Designing a Minibinder Against a Cytochrome b5 Heme-Binding Domain-Containing Protein

The target is a cytochrome b5 heme-binding domain-containing protein from Clostridium, and the sequence shown may be only one domain of it.

Target sequence: MLRRSDCTYSEAYIPQIKKARLSEMENVYRYRNILTGLTDKYYRDMMLEALTDCIIHLSKYDYILYLNLERNLSNRKNLRQVKEFTIEELSRYDGSNGNPAYVAVNGVVYDLSSEASWGGGTHFGLTAGMDLTLHFEKCHSTPPILSKLPKVGILKS

Starting binder, 85 residues: MDYEEKIKKLIKLKKKIADEIKDSDSEEEAIKGLYRFSIISSKLASLNKKLFKLGLKMKKYLKKGNMEKVEELINKAFKYLEELN

A model of the two together, with the target as the first chain:
Amino acid sequence: MLRRSDCTYSEAYIPQIKKARLSEMENVYRYRNILTGLTDKYYRDMMLEALTDCIIHLSKYDYILYLNLERNLSNRKNLRQVKEFTIEELSRYDGSNGNPAYVAVNGVVYDLSSEASWGGGTHFGLTAGMDLTLHFEKCHSTPPILSKLPKVGILKS
Amino acid sequence: MDYEEKIKKLIKLKKKIADEIKDSDSEEEAIKGLYRFSIISSKLASLNKKLFKLGLKMKKYLKKGNMEKVEELINKAFKYLEELN
């Protein structure tokens, strides 16, 4: 039975659970391919048992990842009451003199203050307190690090 | 089935919202879209109970030695996984 009370987790293990889920999906496809080529009952039964375990593990990993998403949304319940930043306000959060380090990407303002690679408000010639949307569009990717960062508001158009 | 049709509708709605976020002209619309997307995603995750129930049935038939039923249920689980991802 999958219920909220049946699943406990530490947020520190979410990256490991994501990796485990990918591995289980790979195993599901691999074992199914092996199974279609097997005629020996003993080895087929072993594969069916392994697949059963993979499917159960997948369902548990998916539920844990859902609970983590729900928790993160609860911690960010201010999304419905979103702080709006002007570009001038954003520029004050440049990571200097004890100020938080914020950046805007695609209209969402992120807190970089706890990210070690942005210590002191700079990274690869980029400065916190800026709208970096065009920079990342020209690079044809949003950095994966953004998905890990707290969202603190939106940029006022 | 009512349940499976609900899941398919939610997947279609999730994709539509993702396209609307991508095509959005304002930051406020994008944030509202992300919120709606997260709500649909959480509903899909809670409906993942179907996969767990299939797994429990597989274990039951494994204990009984009915491997044809186990394989049938595994095929249902694959179909479900393809629709979710």

Every structure and every binding outcome described here was computed by a model, not measured at the bench, so none of it should be taken as experimental evidence.

1. The first candidate combined A to L at position 18, in the binder's helix 1, with N to Q at position 48, in helix 2. Per the model, the pair probably boosts affinity for the target, and it became the current lead. A18 had no lasting contact, while L18 lay against the target's I154. N48 had hydrogen-bonded to the backbone of the target's S59; Q48 gave that up and rested on the target's Y66. The pose also shifted, costing the salt bridge between the binder's K59 and the target's D53. The larger nonpolar side chain at 18 may have helped, but the two substitutions were not separated.

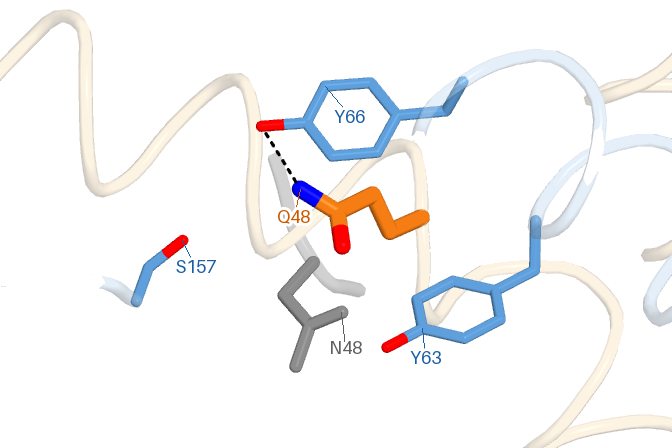
N48Q in close-up, with the old side chain in gray, the new one in orange and target residues Y63, Y66 and S157 in blue; the old binder is laid onto the new pose. In every panel, a dashed line is a polar contact in that particular model; the text counts only contacts that most of the models share.

2. Next came K to F at position 14 in helix 1, F to R at position 37 in helix 2, and L to F at position 81 in helix 3. Together these are expected to lower affinity for the target, so the lead stayed in place. In the lead, K14 only grazed the target's E70, F37 lay against G107, and L81 sat against M25 and L58. The model could not place this candidate reliably on the target, so there are no new contacts to compare and no way to say which substitution mattered most.

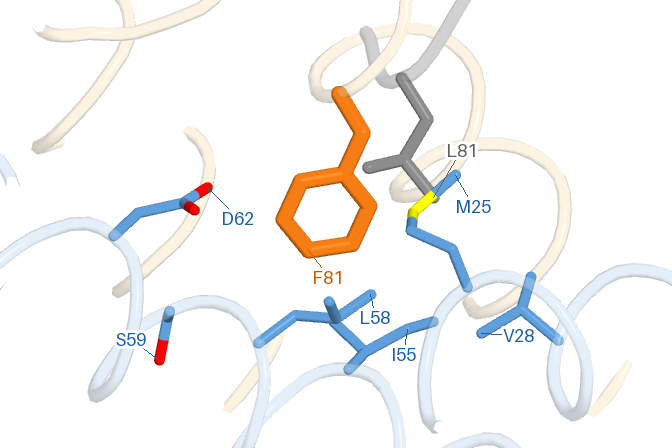
L81F in close-up, with the variant laid onto the earlier design's pose, near target residues M25, V28, I55, L58, S59 and D62.

3. This candidate carried E to Q at position 27 and L to I at position 62, both in helix 2, plus E to D at position 82 in helix 3. When you put all three into the binder, predicted affinity for the target rises, and the candidate became the current lead. The direct changes were small. Position 27 had no steady contact before or after, I62 kept L62's contacts with the target's E49 and T52, and D82 kept the salt bridge to R32. With a shift in pose, the binder's K59 regained its salt bridge with the target's D53. That extra charge pairing may have contributed, though it cannot be traced to one substitution.

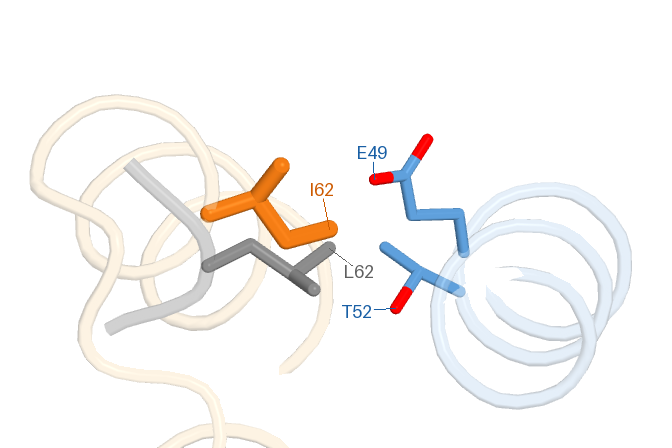
L62I in close-up, beside target residues E49 and T52.

4. Three helix 2 substitutions followed: Q to G at position 27, F to Y at position 52, and K to A at position 59. The combination reduces predicted affinity for the target, and the lead was kept. G27, like Q27, made no steady contact. Y52 held on to the target's L2, S59 and K60 but lost M1. K59 had touched T52 and I56 and formed a salt bridge with D53; A59 merely brushed the first two. Alanine is short and uncharged, so the lost pairing with D53 is a likely part of the cost, although three changes were made at once.

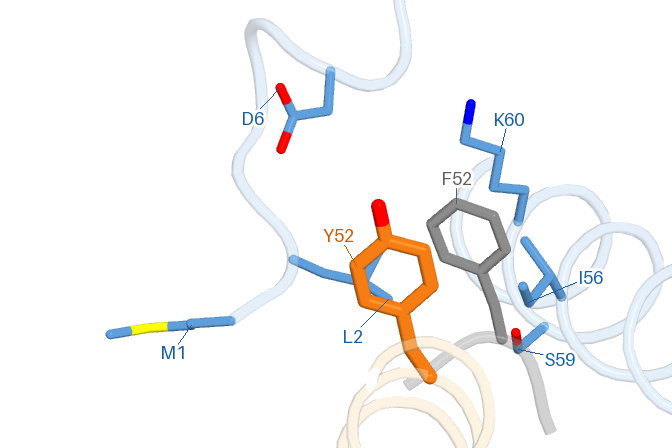
F52Y in close-up, with the old binder laid onto the new pose, near target residues M1, L2, D6, I56, S59 and K60.

5. One substitution was tried alone here: K to D at position 22, in helix 1. Summary for K to D at position 22: a predicted improvement, and the new current lead. K22 had made only slight contact with the target's V82. D22 settled against the target's R76 and formed a salt bridge with it. Swapping a positive charge for a negative one beside an arginine probably explains much of the gain. The pose moved as well, with the binder's E4 trading a salt bridge to the target's K18 for one to R21, and K14 reaching L69.

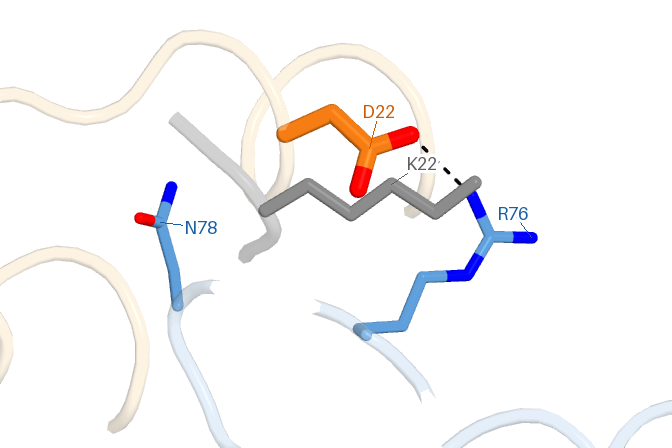
K22D in close-up, with the old binder laid onto the new pose, near target residues R76 and N78.

6. Y to A at position 35 in helix 2 was paired with F to K at position 78 in helix 3. Our model suggests that this pair hinders recognition of the target, so the lead did not change. Y35 had only lightly touched the target's V108, whereas A35 sat against G107, V108 and I154. F78 had rested on R32 and L51; K78 kept R32 but lost L51. Placing a lysine beside the target's arginine sets two positive charges close together, a plausible source of the loss, though the pair was not tested apart.

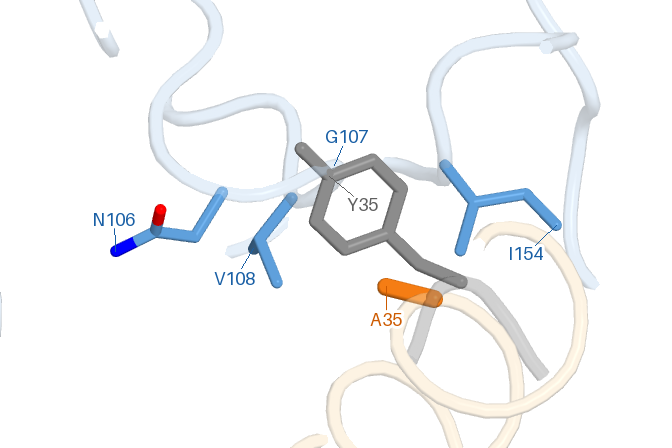
Y35A in close-up, with the old binder laid onto the new pose, near target residues N106, G107, V108 and I154.

7. Position 35 in helix 2 was then changed alone, from Y to K. Per the model, this substitution probably lowers affinity for the target by a large margin, and the lead held. Y35's slight contact with the target's V108 disappeared, and K35 found no steady partner. Elsewhere, the binder's E4 lost its salt bridge with the target's R21, and I21 lost its contacts with N78 and L79. So small a direct change does not account for so large a predicted drop.

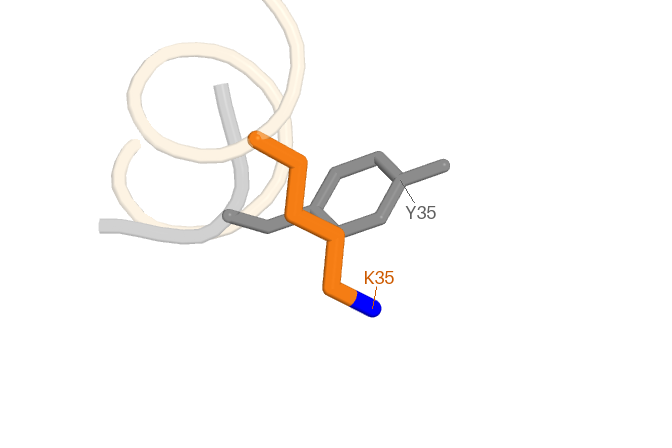
Y35K in close-up, with the old binder laid onto the new pose; no target residue is close enough to be drawn.

8. The next candidate had a single substitution, I to M at position 21, in helix 1. I to M at position 21 in the binder is expected to lower affinity for the target, leaving the lead unchanged. I21 had lain against the target's L79, with its backbone hydrogen-bonded to N78. M21 made no steady contact at all. The binder's Y3 gained contacts with R21 and D62, but E4 lost its salt bridge with R21 and K14 came away from L69. The lost nonpolar contact with L79 is a reasonable partial explanation.

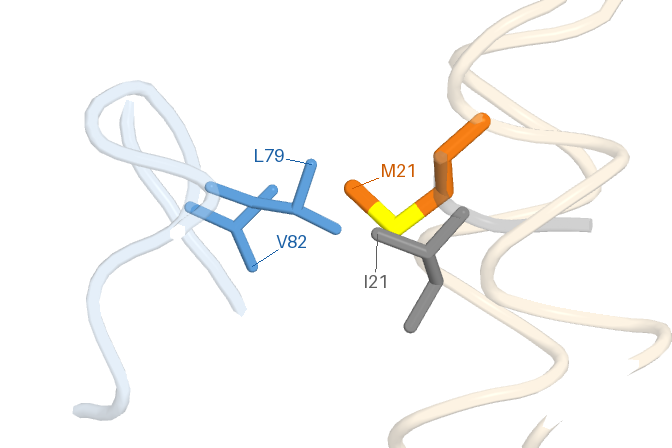
I21M in close-up, with the old binder laid onto the new pose, near target residues L79 and V82.

9. This candidate joined G to V at position 55 and I to H at position 62, both in helix 2, with F to Q at position 78 in helix 3. When you put these three into the binder, predicted affinity for the target falls sharply, and the lead remained. In the lead, G55 lightly touched the target's T52, I55 and I56, I62 lay against E49 and T52, and F78 covered R32 and L51. The model gave no dependable pose for the variant, so its contacts cannot explain the drop. Two nonpolar side chains did become polar, which may have hurt.

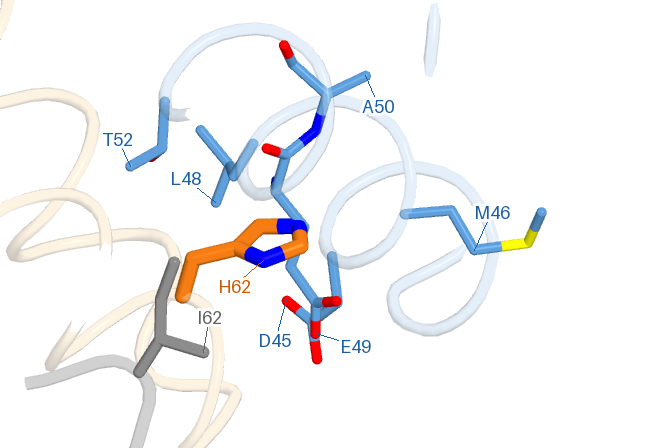
I62H in close-up, with the variant laid onto the earlier design's pose, near target residues D45, M46, L48, E49, A50 and T52.

10. I to Q at position 21 in helix 1 was combined with S to F at position 38 in helix 2. The pair greatly reduces predicted affinity for the target, and the lead stood. Q21 lost I21's contacts with the target's N78 and L79 and only skimmed K151. Position 38 had no steady contact in either version. New contacts with the target's Y29 came from the binder's F78, D82 and N85, while the salt bridge from E4 to R21 was lost. A polar side chain replacing a nonpolar one at 21 may be part of the reason, but S38F was not tested alone.

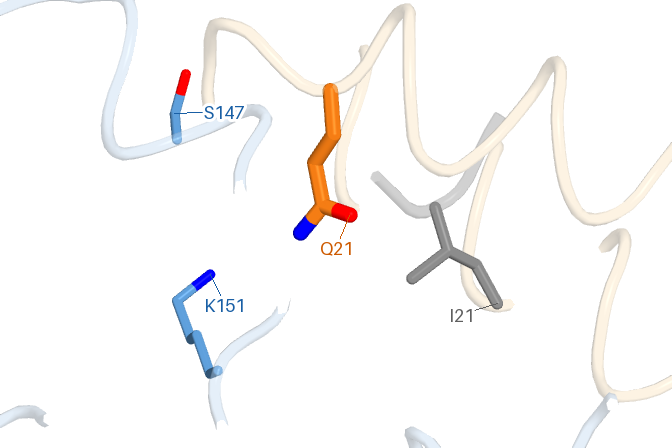
I21Q in close-up, with the old binder laid onto the new pose, near target residues S147 and K151.

11. Two helix 2 positions changed next: Q to I at 27 and Q to E at 48. Summary for the pair: a large predicted setback, with the lead kept. Q27 had rested on the target's V82, while I27 moved to L149. Q48 had lain against D62 and Y63, while E48 touched Y66 instead. The binder's Y3 also lost its hydrogen bond to D62, and E4 its salt bridge to R21. A new negative charge in the neighborhood of the acidic D62 may be unfavorable, but the two substitutions cannot be told apart.

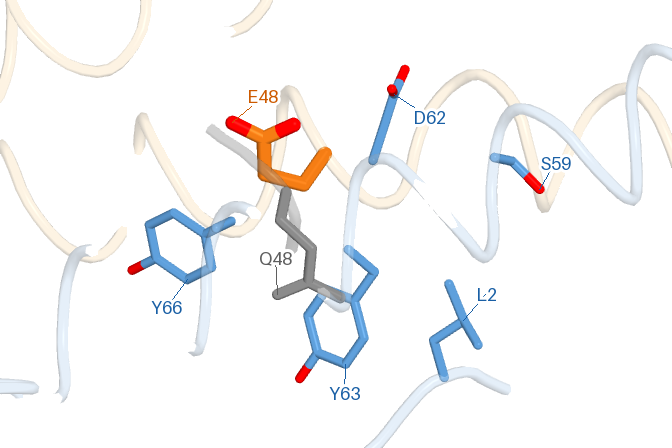
Q48E in close-up, near target residues L2, S59, D62, Y63 and Y66.

12. K to F at position 14 in helix 1 came with F to P at position 37 and M to L at position 58, both in helix 2. Our model suggests that this set strongly hinders recognition of the target, so the lead carried on. F14 lost K14's contact with the target's L69. F37 had covered L69, E70 and L73; P37 kept only L73. L58 kept T52 but lost I55. Replacing a large aromatic ring with a smaller side chain at 37 probably contributed, although the share of each substitution is unknown.

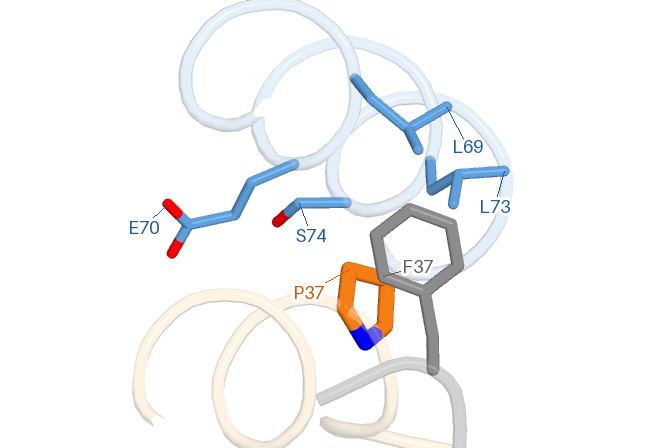
F37P in close-up, near target residues L69, E70, L73 and S74.

13. The next set was I to V at position 7 in helix 1, K to D at position 32 in helix 2, and E to L at position 71 in helix 3. Per the model, the set probably does not alter affinity for the target, and the lead was retained. V7 still grazed the target's R21, and D32 still grazed K151. L71 stayed against L48 but could not keep E71's salt bridge with R44. The binder's nearby E68 formed one with R44 instead, which may have offset the loss.

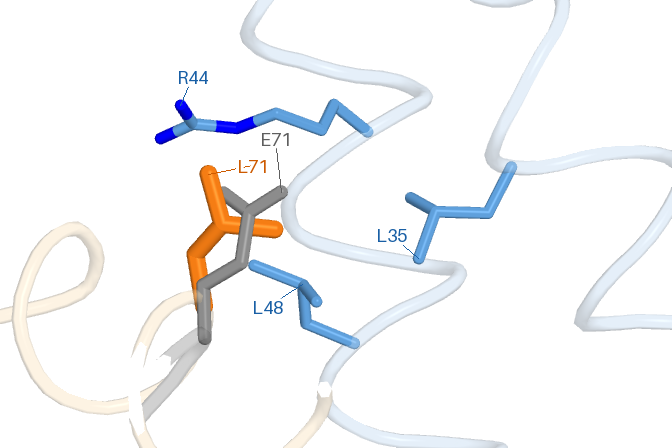
E71L in close-up, near target residues L35, R44 and L48.

14. Two helix 1 substitutions came together here: E to D at position 4 and K to G at position 14. In the binder they are expected to raise affinity for the target, and this candidate became the current lead. D4 kept the salt bridge with the target's R21 and added contact with M25. G14 gave up K14's contact with L69. The binder's Y3 also reached L58 and D62, and I7 settled on R21. Keeping the negative charge opposite R21 fits the result, but the contacts do not show how the gain divides between the two.

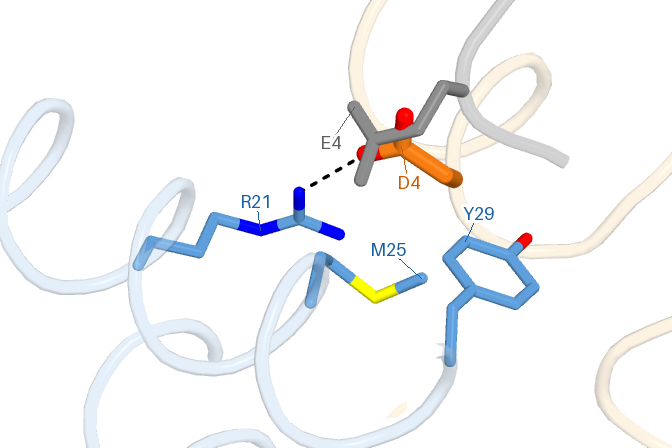
E4D in close-up, near target residues R21, M25 and Y29.

15. Y to K at position 35 in helix 2 returned, now with M to Y at position 67 in helix 3. When you put both into the binder, predicted affinity for the target holds, so the lead was not replaced. K35 lost Y35's contacts with the target's N106 and G107. Y67 kept M67's contacts with D45 and L48 and added E49, including a hydrogen bond. The binder's K49 and F52 both let go of M1. Gains and losses may simply have balanced.

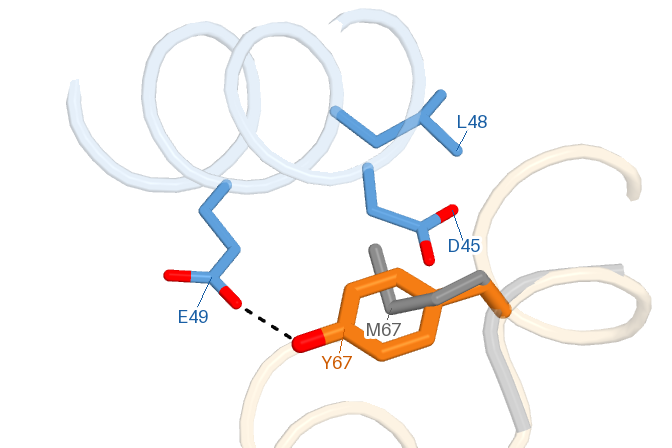
M67Y in close-up, with the old binder laid onto the new pose, near target residues D45, L48 and E49.

16. A to Y at position 45 in helix 2 was joined with M to Y at position 67 in helix 3. The pair is neutral with respect to predicted affinity for the target, and the lead was again kept. A45 had touched the target's Y66; the larger Y45 reached Y63 as well. Y67 again contacted D45, L48 and E49, with a hydrogen bond to E49, and the binder's K49 and F52 again lost M1. The added contacts brought no predicted gain, perhaps because of those losses.

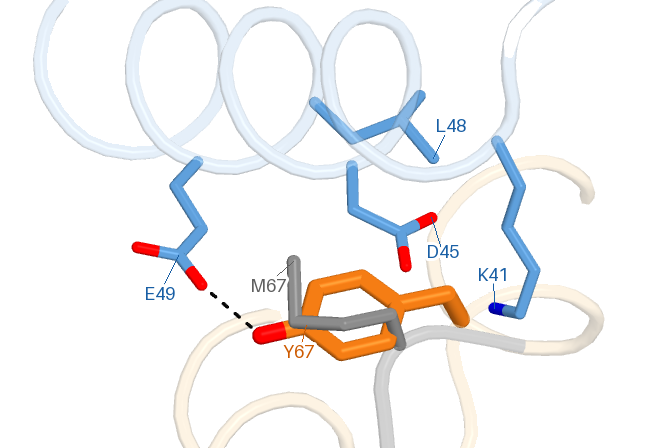
M67Y in close-up, near target residues K41, D45, L48 and E49.

The overall best was candidate 14, predicted to bind far better than the starting design. It carries L18, Q48, Q27, I62, D82, D22, D4 and G14.

Final binder: MDYDEKIKKLIKLGKKILDEIDDSDSQEEAIKGLYRFSIISSKLASLQKKLFKLGLKMKKYIKKGNMEKVEELINKAFKYLDELN

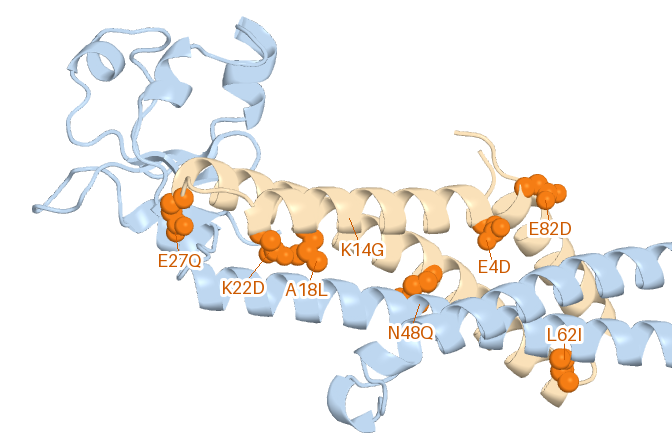
The whole final complex, with the target in pale blue, the binder in pale orange and the side chains that differ from the start as orange spheres.

What this target wants from a binder, as far as these predictions go, is nonpolar cover framed by well-matched charges. The clearest lesson is at position 22, where aspartate alone improved the prediction by pairing with the target's R76. Acidic side chains also suit positions 4 and 82, facing R21 and R32. At 59, lysine pairs with D53, and a candidate that lost it did worse, though it carried other changes. E71 pairs with R44, yet leucine was tolerated there when E68 took over.

The predictions favor nonpolar side chains at 18, 21, 37, 62 and 78. Isoleucine at 21 looks particularly worth keeping, since methionine alone lowered the prediction and glutamine did so within a pair. Phenylalanine at 37 and 78 looks valuable too, but every replacement there came with other changes. Position 67 accepts methionine or tyrosine.

The predictions advise against lysine at 78, close to R32, and give reason for caution with glutamate at 48, where asparagine and glutamine both served. Phenylalanine at 14 appeared only in weaker combinations, while glycine there was part of the best design. Position 35 remains unsettled: lysine alone was costly, yet it was neutral beside Y67 in a later lead. Keeping tyrosine is the cautious choice.